# An antibody Fv against a TfoX N-terminal domain-containing protein

The starting design is an antibody Fv set against a TfoX N-terminal domain-containing protein from the Terrabacteria group. All structures and binding effects here are inferred by computation, not observed.

Target: MFGGIALKLNNRVFACLFKGQLVLKLSKERVDQLVAAHEGENFDPGMGRVMREWVAVDPGTPDEWQALMQEARSFVGALYA

Starting design: VH: QVQLVQSGAEVKKPGSSVKVSCKASGGSFRYSIFSWVRQAPGQGLEWMGWISPFNGRTNYAQKFQGRVIITADESSNTAYMELNSLKSEDTAVYYCAKNFVTSSDDDYGDDPEYSVIWGQGTMVTVSS VL: DIVLTQTPLSLPVSLGDQASISCRSSQSLLSSNGNSYLHWYLQKPGQSPKLLIYKGSNRASGVPDRFSGSGSGTDFTLKISRVEAEDLGVYFCSQYLKNVPVTFGAGTKLELK

The predicted pose of the binder on its target:
């Protein structure tokens, strides 16, 4: 599912690069908010259906990507704590 | 059922300010986007800016930068737009709009539905 | 800013006619995933706008199937297969491309002949 570079916390992926986009694991509500803001798209791993707790974002500023990655890391940390 | 109810019409003098409220019900307030759009009499729609209540982040149209302040209050589920230094050309109906996504409970499924719901509009008249 | 040019600006019809409205964007509205960030709204007389079509071709909830959107990138069309009285009003296209100001077309007034 996640080809390429992936970042993990306690052996759980929270961020990866996929086809030139940063893909992040976040709550369904936060993913929906990013899509509503036109700042991300629902992640489709290539099967014509989307994963609700994953968002794909286009390249942005380093600060924007760092903030989103930290948010995803915190979410995954709390989910599997 | 998402609904947006705006504050009532206002008559203002040039140089003053107006603050319009937009109370939301239904769905998530925190995880939605609230936009403000105005329409002068007989004219088209003009986007003023938006806010994300989740983190308070705002984006303003360049034309309104420095004159508009958009805020959100999660405790009352209310968004606000304040427009300062009013001029006669600011006479318009001011709309709030909520952008949000409705999705199924499934973790893996079809693309979620995108929605935009508008408030009823608030007439602001600026006259000397 | 991205300019959206709608044609025609006024569209007189009889009930039951097919109607077609064009929106041309000064820049491509494609995302990297191939979605076009163009939406269509209807504003009926005395009412606020209502979303009809999102992302170029997706019908919003509760919108009758006589409304369809097509096009991609810069050229978009809204079609009404059989105009009904409740369809009369002003139609706006709008773009929501990331990192640019939101803009609207000037509107197309659909009115009876």
């Amino acid at each position: 599912m996640f080809g390429g570079i992936a970042l993990k916390l306690n052996n759980r992926v929270f961020a990866c690069l996929f086809k030139g986009q940063l893909v992040l694991k976040l709550s369904k509500e936060r993913v929906d908010q990013l899509v509503a803001a036109h700042e991300g798209e629902n992640f489709d791993p290539g099967m014509g259906r989307v994963m609700r707790e994953w968002v794909a974002v286009d390249p942005g500023t380093p600060d924007e990507w760092q903030a989103l990655m930290q948010e995803a890391r915190s979410f995954v940390g709390a989910l599997y704590a | 059922q998402v609904q947006l109810v705006q504050s009532g019409a206002e008559v203002k003098k040039p140089g003053s300010s107006v603050k319009v409220s937009c109370k939301a019900s239904g769905g998530s307030f925190r995880y939605s986007i609230f936009s403000w759009v105005r329409q002068a009499p007989g004219q088209g729609l003009e986007w003023m800016g938006w806010i994300s209540p989740f983190n308070g982040r705002t984006n303003y149209a360049q034309k309104f930068q420095g004159r508009v302040i958009i805020t959100a209050d999660e405790s009352s589920n209310t968004a606000y737009m304040e427009l300062n230094s009013l001029k006669s050309e600011d006479t318009a109906v001011y709309y709030c709009a909520k952008n949000f996504v409705t999705s199924s409970d499934d973790d893996y499924g079809d693309d979620p539905e995108y929605s935009v719901i508008w408030g009823q509009g608030t007439m602001v008249t600026v006259s000397s | 800013d991205i300019v959206l040019t709608q044609t025609p600006l006024s569209l007189p019809v009889s009930l039951g006619d097919q109607a077609s409205i064009s929106c041309r964007s000064s820049q491509s509205l494609l995302s990297s995933n191939g979605n076009s960030y163009l939406h269509w709204y209807l504003q009926k007389p005395g009412q606020s706008p209502k979303l009809l079509i999102y992302k170029g071709s997706n019908r919003a909830s509760g919108v009758p199937d006589r409304f369809s959107g097509s096009g991609s990138g810069t050229d978009f069309t809204l079609k009404i297969s059989r105009v009904e009285a409740e369809d009369l009003g002003v139609y706006f296209c709008s773009q929501y491309l990331k990192n640019v100001p939101v803009t609207f077309g000037a509107g197309t007034k659909l009115e009876l002949k």

Binder residues are marked HC (heavy chain) or LC (light chain), and unmarked residues belong to the target. Numbering is sequential along each chain and follows no antibody scheme.

The first two heavy-chain loops rest on a target helix: HC Y31 lies against E29, R30 and Q33, HC F54 meets R30, and HC S52 hydrogen-bonds to Q33. The long third loop pairs backbone to backbone with V50 and R52 and places HC Y114 against A36 and H38. The light chain meets H38 and E39 and surrounds E41 with hydrogen-bond donors.

Each mutant is built on the best design so far, the incumbent, and compared with it.

## 1. HC F100L, HC Y114V and LC S31M

This mutant is predicted to associate with the target far less readily than the starting design, which remains the incumbent. No reliable bound structure emerges. Valine cannot supply the hydrogen bond from HC Y114 to H38, nor methionine that from LC S31 to E41. Either loss may matter more than the edit at HC F100, which only grazes A36.

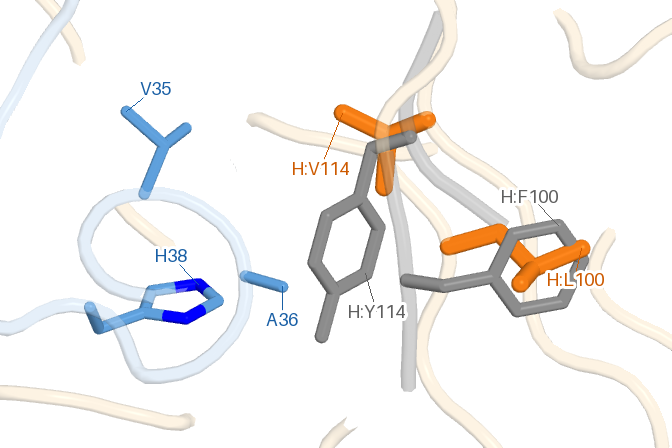
HC Y114V and HC F100L near V35, A36 and H38, with old side chains gray, new ones orange and target residues blue. Only one of the repeated predictions is pictured each time, with dashes for its possible hydrogen bonds; only those that persist from model to model count as bonds in the text.

## 2. HC G109Y, HC D110L and LC K98I

These edits leave the modelled hold on the target much looser. HC Y109 keeps the backbone bond to V50 and leans on R49, while LC I98 adds contact with H38. However, HC L110 gives up a hydrogen bond to R52, HC S103 releases D32, and HC Y108 loses its P45 contact and R49 bond. The added packing seems not to repay the disturbed loop.

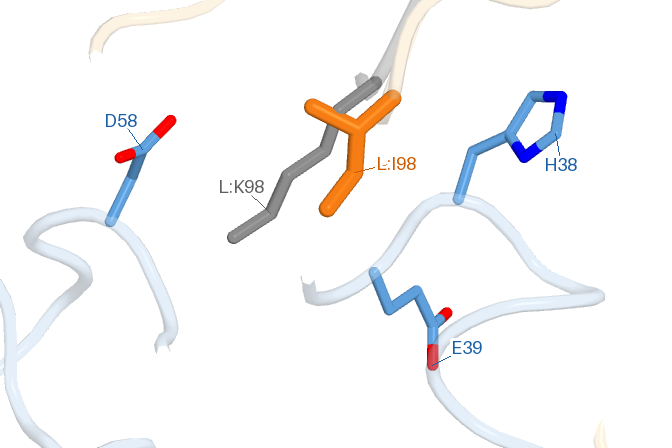
LC K98I beside H38, E39 and D58.

## 3. HC S104Y, HC D105K and HC Y114G

This mutant is expected to be far less able to bind, and its placement is uncertain. Glycine removes the ring that lies against A36 and H38, while lysine puts a positive charge where HC D105 brushes K28. Both lost packing and repulsion are plausible causes.

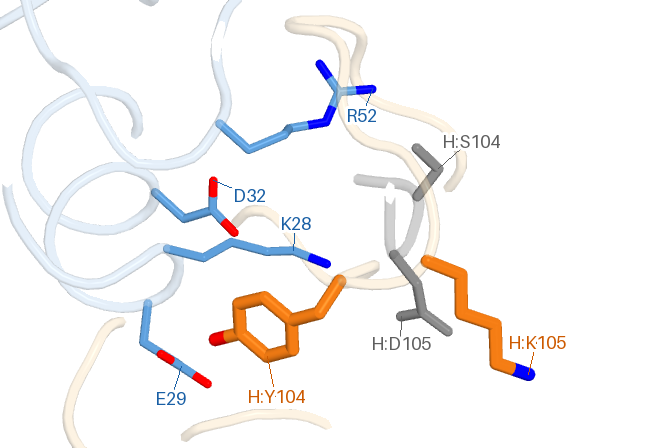
HC S104Y and HC D105K laid onto the incumbent's pose, near K28, E29, D32 and R52.

## 4. HC S104D and LC S32T

This mutant is computed to associate about as readily as the incumbent, which stays. HC D104 turns a glancing contact with R52 into a salt bridge. LC T32 keeps the bond to D58 but exchanges the Q21 bond for packing. HC P112 slips off R52 and HC Y108 loses its R49 bond, so gains and losses may cancel.

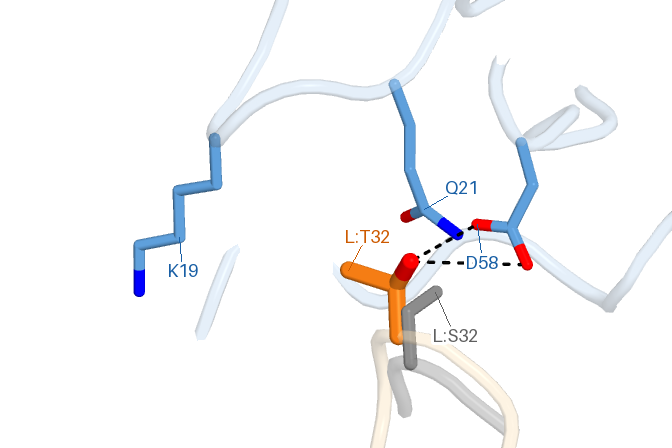
LC S32T beside K19, Q21 and D58.

## 5. HC S52R and HC R57E

The pair leaves the predicted hold far looser, with no dependable pose. A long cation replaces the small serine bonded to Q33, and the HC R57 salt bridge partner of E39 becomes an acid itself. Crowding, repulsion or both could be responsible.

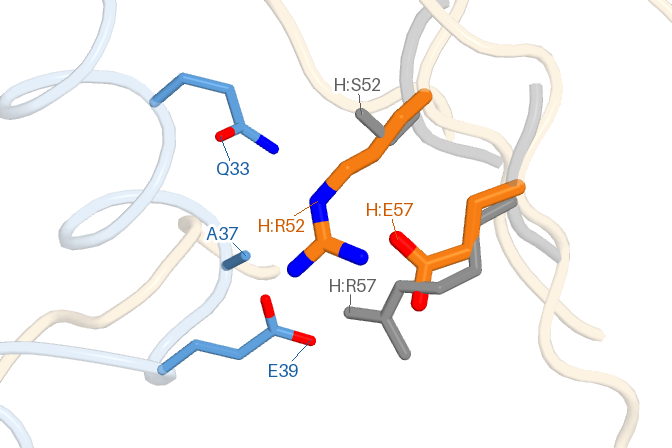
HC R57E and HC S52R laid onto the incumbent's pose, near Q33, A37 and E39.

## 6. HC Y31E and HC F100W

These edits are expected to leave the binder less able to bind. Where HC Y31 spans E29, R30 and Q33, glutamate meets only E29, another acid. HC W100 skims A36 just as phenylalanine does. Reduced coverage of the helix is the likelier cost.

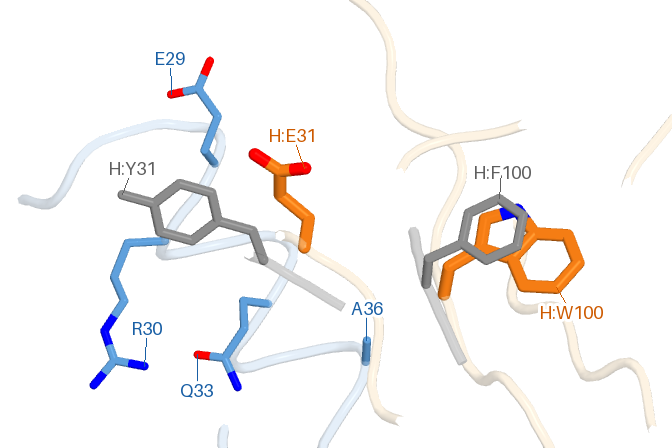
HC Y31E and HC F100W with E29, R30, Q33 and A36.

## 7. HC D105S, HC P112Y and LC Y37M

This mutant is predicted to associate less readily than the incumbent. HC P112 sits against N42 and R52, but the larger tyrosine only brushes them, suggesting that fit matters more than size here. LC M37 reaches H38 but lacks the hydroxyl that bonds to E41. HC S105, like the aspartate, hardly engages K28.

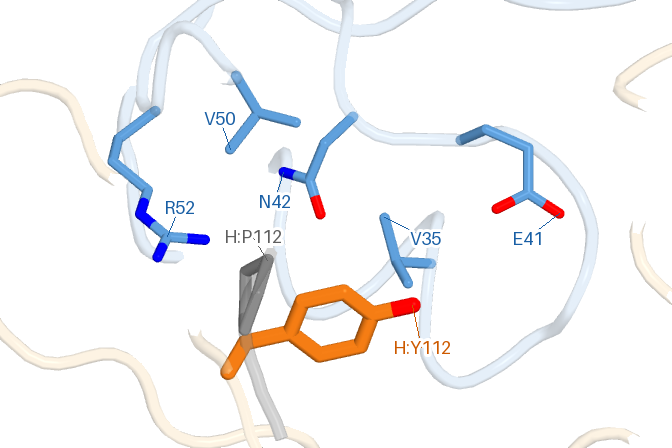
HC P112Y among V35, E41, N42, V50 and R52.

## 8. HC D107Y and LC Y96W

These edits leave the modelled hold tighter, and both pass into a new incumbent. LC W96 gives up a backbone hydrogen bond to H38 but spreads its broader ring over both A37 and H38. HC Y107 loses the backbone pairing with R52 and finds no lasting partner, and HC S103 releases D32. The tryptophan is the more evident source of the gain, although neither edit is tested alone.

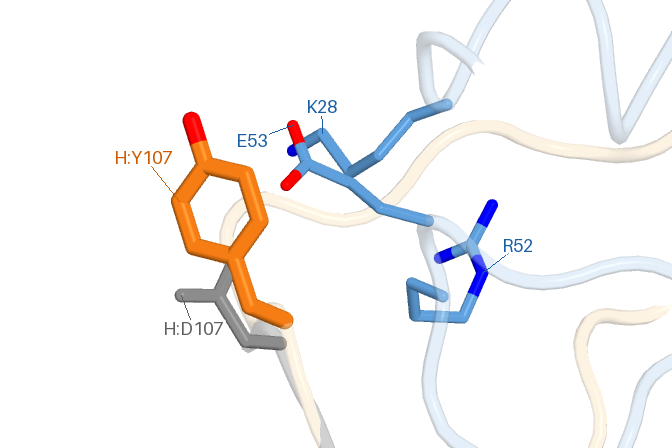
HC D107Y near K28, R52 and E53.

## 9. HC Y31D, HC S52V and HC V101G

This mutant is expected to be much less able to bind, and it cannot be placed reliably. Each edit takes something from the same helix: the ring on E29 and Q33, the hydroxyl bonded to Q33, and the valine against D32 and V35. Their separate costs are unknown.

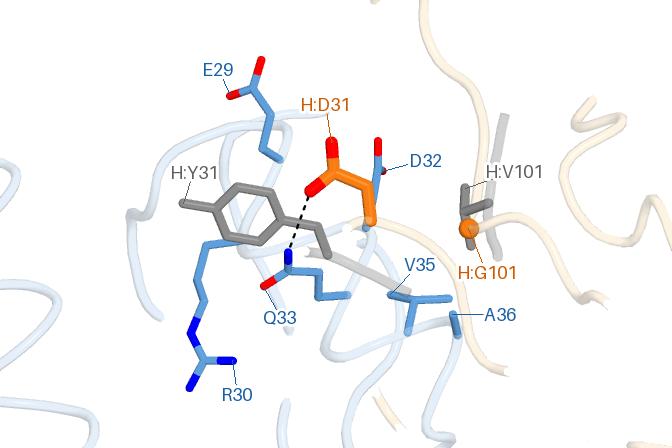
HC Y31D and HC V101G with E29, D32, Q33 and V35.

## 10. HC T102N and HC P112D

This mutant is computed to associate less readily than the incumbent. HC D112 forms a salt bridge with R52, but it sits near the like-charged D32 and forfeits proline's packing against N42, V50 and R52. Those costs may outweigh the new ion pair. HC position 102 makes no persistent contact before or after.

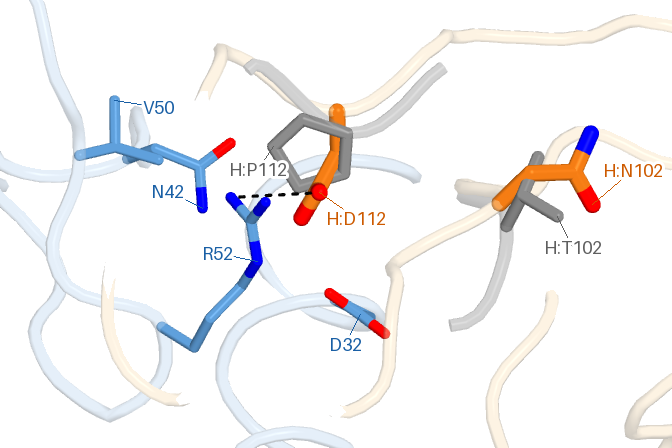
HC P112D and HC T102N with D32, N42, V50 and R52.

## 11. HC Y107E, HC G109F and LC V100I

Together these edits tighten the predicted hold, and the mutant becomes the incumbent. HC E107 restores backbone pairing with R52. HC F109, replacing a glycine that has no stable contact at this stage, bonds to the V50 backbone and lies across V50, M51 and R52. HC S103 also gains bonds to K28 and D32, while LC I100 stays off the target. A better-seated third loop is the probable explanation.

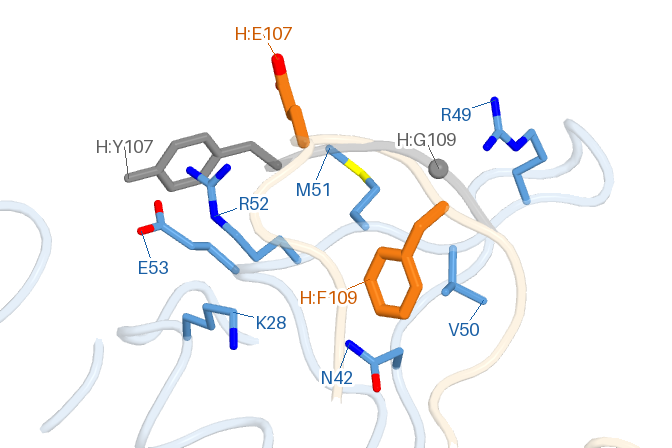
HC G109F and HC Y107E with K28, V50, M51 and R52.

## 12. HC Y31R and HC Y114F

These edits are expected to leave the binder far less able to bind, and no trustworthy pose results. Arginine replaces a ring lying along the helix and may be repelled by R30. Phenylalanine could in principle preserve the packing of HC Y114 on H38, so the contacts do not show whether its missing hydroxyl matters.

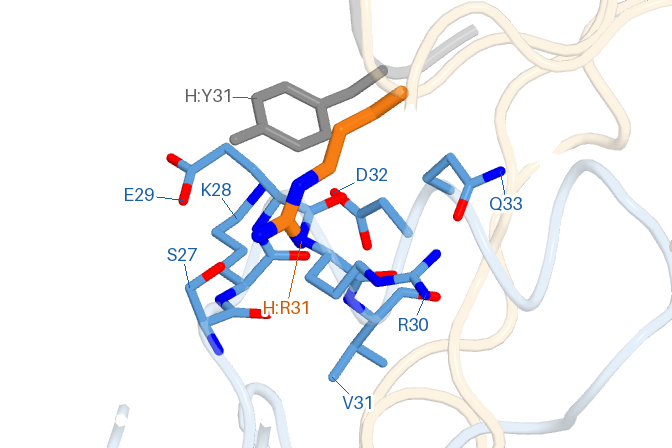
HC Y31R laid onto the incumbent's pose, beside target residues S27 through Q33.

## 13. HC F54V and LC W96Y

This mutant is predicted to associate less readily than the incumbent. Valine scarcely reaches R30, on which HC F54 rests, and the restored LC Y96 covers H38 but not A37. LC S31 and LC S32 also lose bonds to E41 and Q21. The result fits a preference for broad rings at the edited sites without separating their effects.

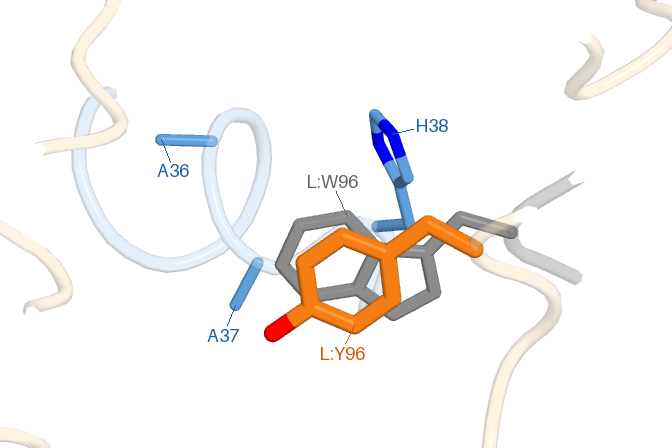
LC W96Y beside A36, A37 and H38.

## 14. HC S52T, HC Y108W and HC Y114L

These edits leave the computed hold far looser and the bound arrangement unresolved. Threonine keeps a hydroxyl but adds a branch beside Q33, tryptophan enlarges the ring on M51, and leucine removes the aromatic face on H38. Even the conservative edits may upset a close fit, but none can be singled out.

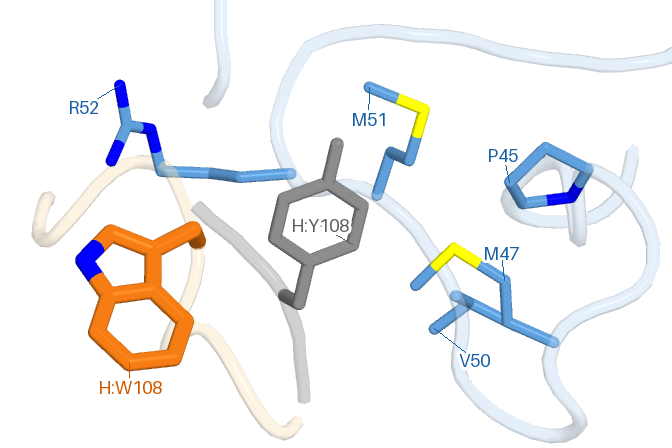
HC Y108W laid onto the incumbent's pose, near P45, M47, V50, M51 and R52.

## 15. HC W50N, HC F54Y and LC N99G

This mutant is expected to be better able to bind, and all its edits are carried forward. HC Y54 keeps the ring against R30 and now reaches E71, whose carboxylate is a natural partner for the added hydroxyl. HC R30 and HC S32 gain backbone hydrogen bonds to Q33, though light-chain bonds to E41 and Q21 lapse. HC N50 drops a faint E39 contact and LC G99 remains off the target, but either could help indirectly.

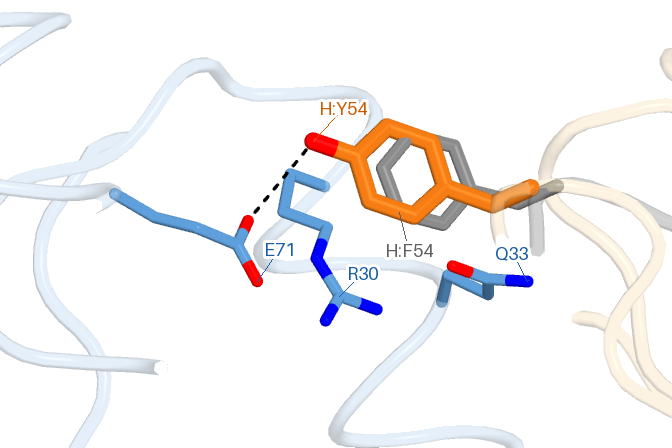
HC F54Y with R30, Q33 and E71.

## 16. HC S32L, HC S52N and HC D105Y

This mutant is predicted to associate far less readily than the incumbent and has no well-defined pose. Both replaced serines bond to Q33, so larger side chains may crowd that site. Replacing HC D105 could also disturb its backbone hydrogen bond with R52.

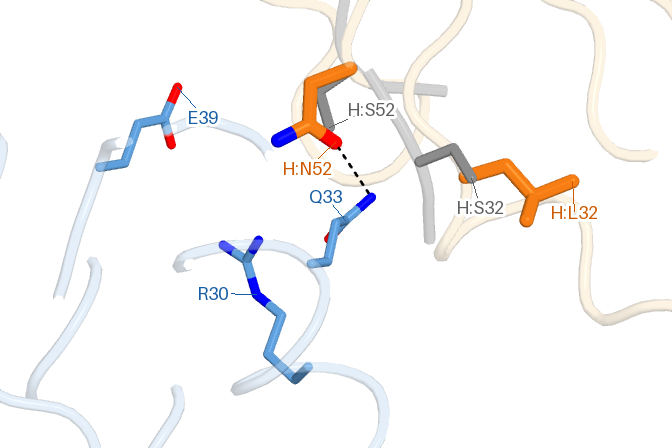
HC S52N and HC S32L near R30, Q33 and E39.

## 17. HC R30G, HC Y114H and LC S31D

These edits leave the modelled hold much looser, with no convincing placement. In the incumbent, HC Y114 lies against V35 and H38 and bonds to E41 and the V35 backbone, a span that histidine may be too short to cover. LC D31 puts an acid where serine bonds to D58, and HC G30 may loosen the backbone that meets Q33.

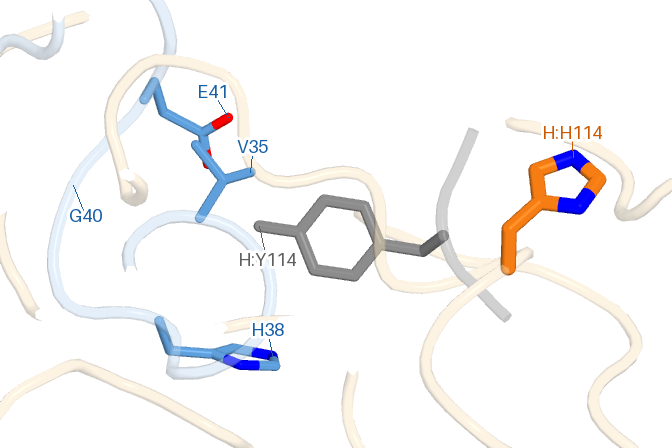
HC Y114H laid onto the incumbent's pose, among V35, H38, G40 and E41.

## 18. HC Y31H, HC R57Y and HC F109I

This mutant is expected to be far less able to bind. HC I109 retains the backbone bond and packing at V50 but loses phenylalanine's reach to N42 and R52. HC H31 no longer covers R30, and its neighbours lose their backbone bonds to Q33. HC Y57 gives up only marginal contacts with E39 and E64. Thinner packing on both helix and loop is a reasonable explanation.

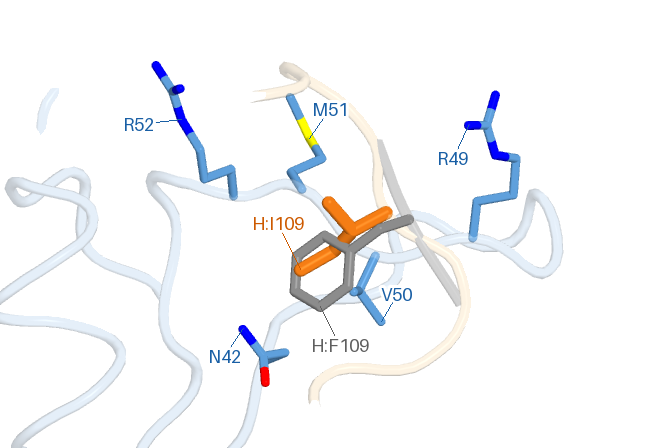
HC F109I with N42, R49, V50, M51 and R52.

## The resulting design

Mutant 15 is the best overall, with a confidently modelled interface and far better predicted binding than the start. It carries HC W50N, HC F54Y, HC D107E, HC G109F, LC Y96W, LC N99G and LC V100I.

Final design: VH: QVQLVQSGAEVKKPGSSVKVSCKASGGSFRYSIFSWVRQAPGQGLEWMGNISPYNGRTNYAQKFQGRVIITADESSNTAYMELNSLKSEDTAVYYCAKNFVTSSDDEYFDDPEYSVIWGQGTMVTVSS VL: DIVLTQTPLSLPVSLGDQASISCRSSQSLLSSNGNSYLHWYLQKPGQSPKLLIYKGSNRASGVPDRFSGSGSGTDFTLKISRVEAEDLGVYFCSQWLKGIPVTFGAGTKLELK

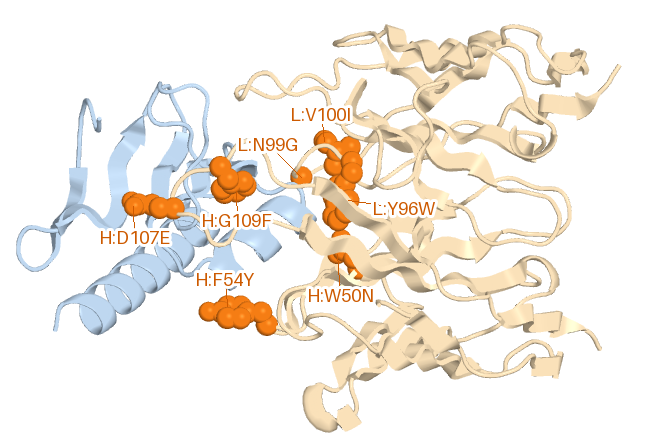
The whole final complex, with the target pale blue, the binder pale orange and the side chains that differ from the start as orange spheres.

## What this target wants from a binder

Every mutant combines edits, so preferences at single positions are inferences. Along the helix from K28 to A37, the predictions favor aromatic rings around a small polar centre: tyrosine at HC 31 across E29, R30 and Q33, tyrosine at HC 54 reaching R30 and E71, and serine at HC 52 bonded to Q33. HC V101 adds nonpolar packing, and HC S103 bonds to K28 and D32.

Around H38 and E41, they favor a broad tryptophan at LC 96 and tyrosines at HC 114 and LC 37, which combine packing with hydrogen bonding. Along the loop from R49 to R52, they favor backbone pairing through HC E107 and HC F109, with the phenylalanine ring covering the loop and a compact proline at HC 112 against N42. A ring at HC 109 is no guarantee, since the mutant with tyrosine there fares much worse.

The predictions weigh most against replacing HC S52 or HC Y114, because every mutant that does so lacks a reliable pose. Every replacement of HC Y31, HC R57 or HC P112 also accompanies weaker predicted binding. Finally, they disfavor new acids beside E29, D32, E39 or D58, and salt bridges gained at the cost of close packing.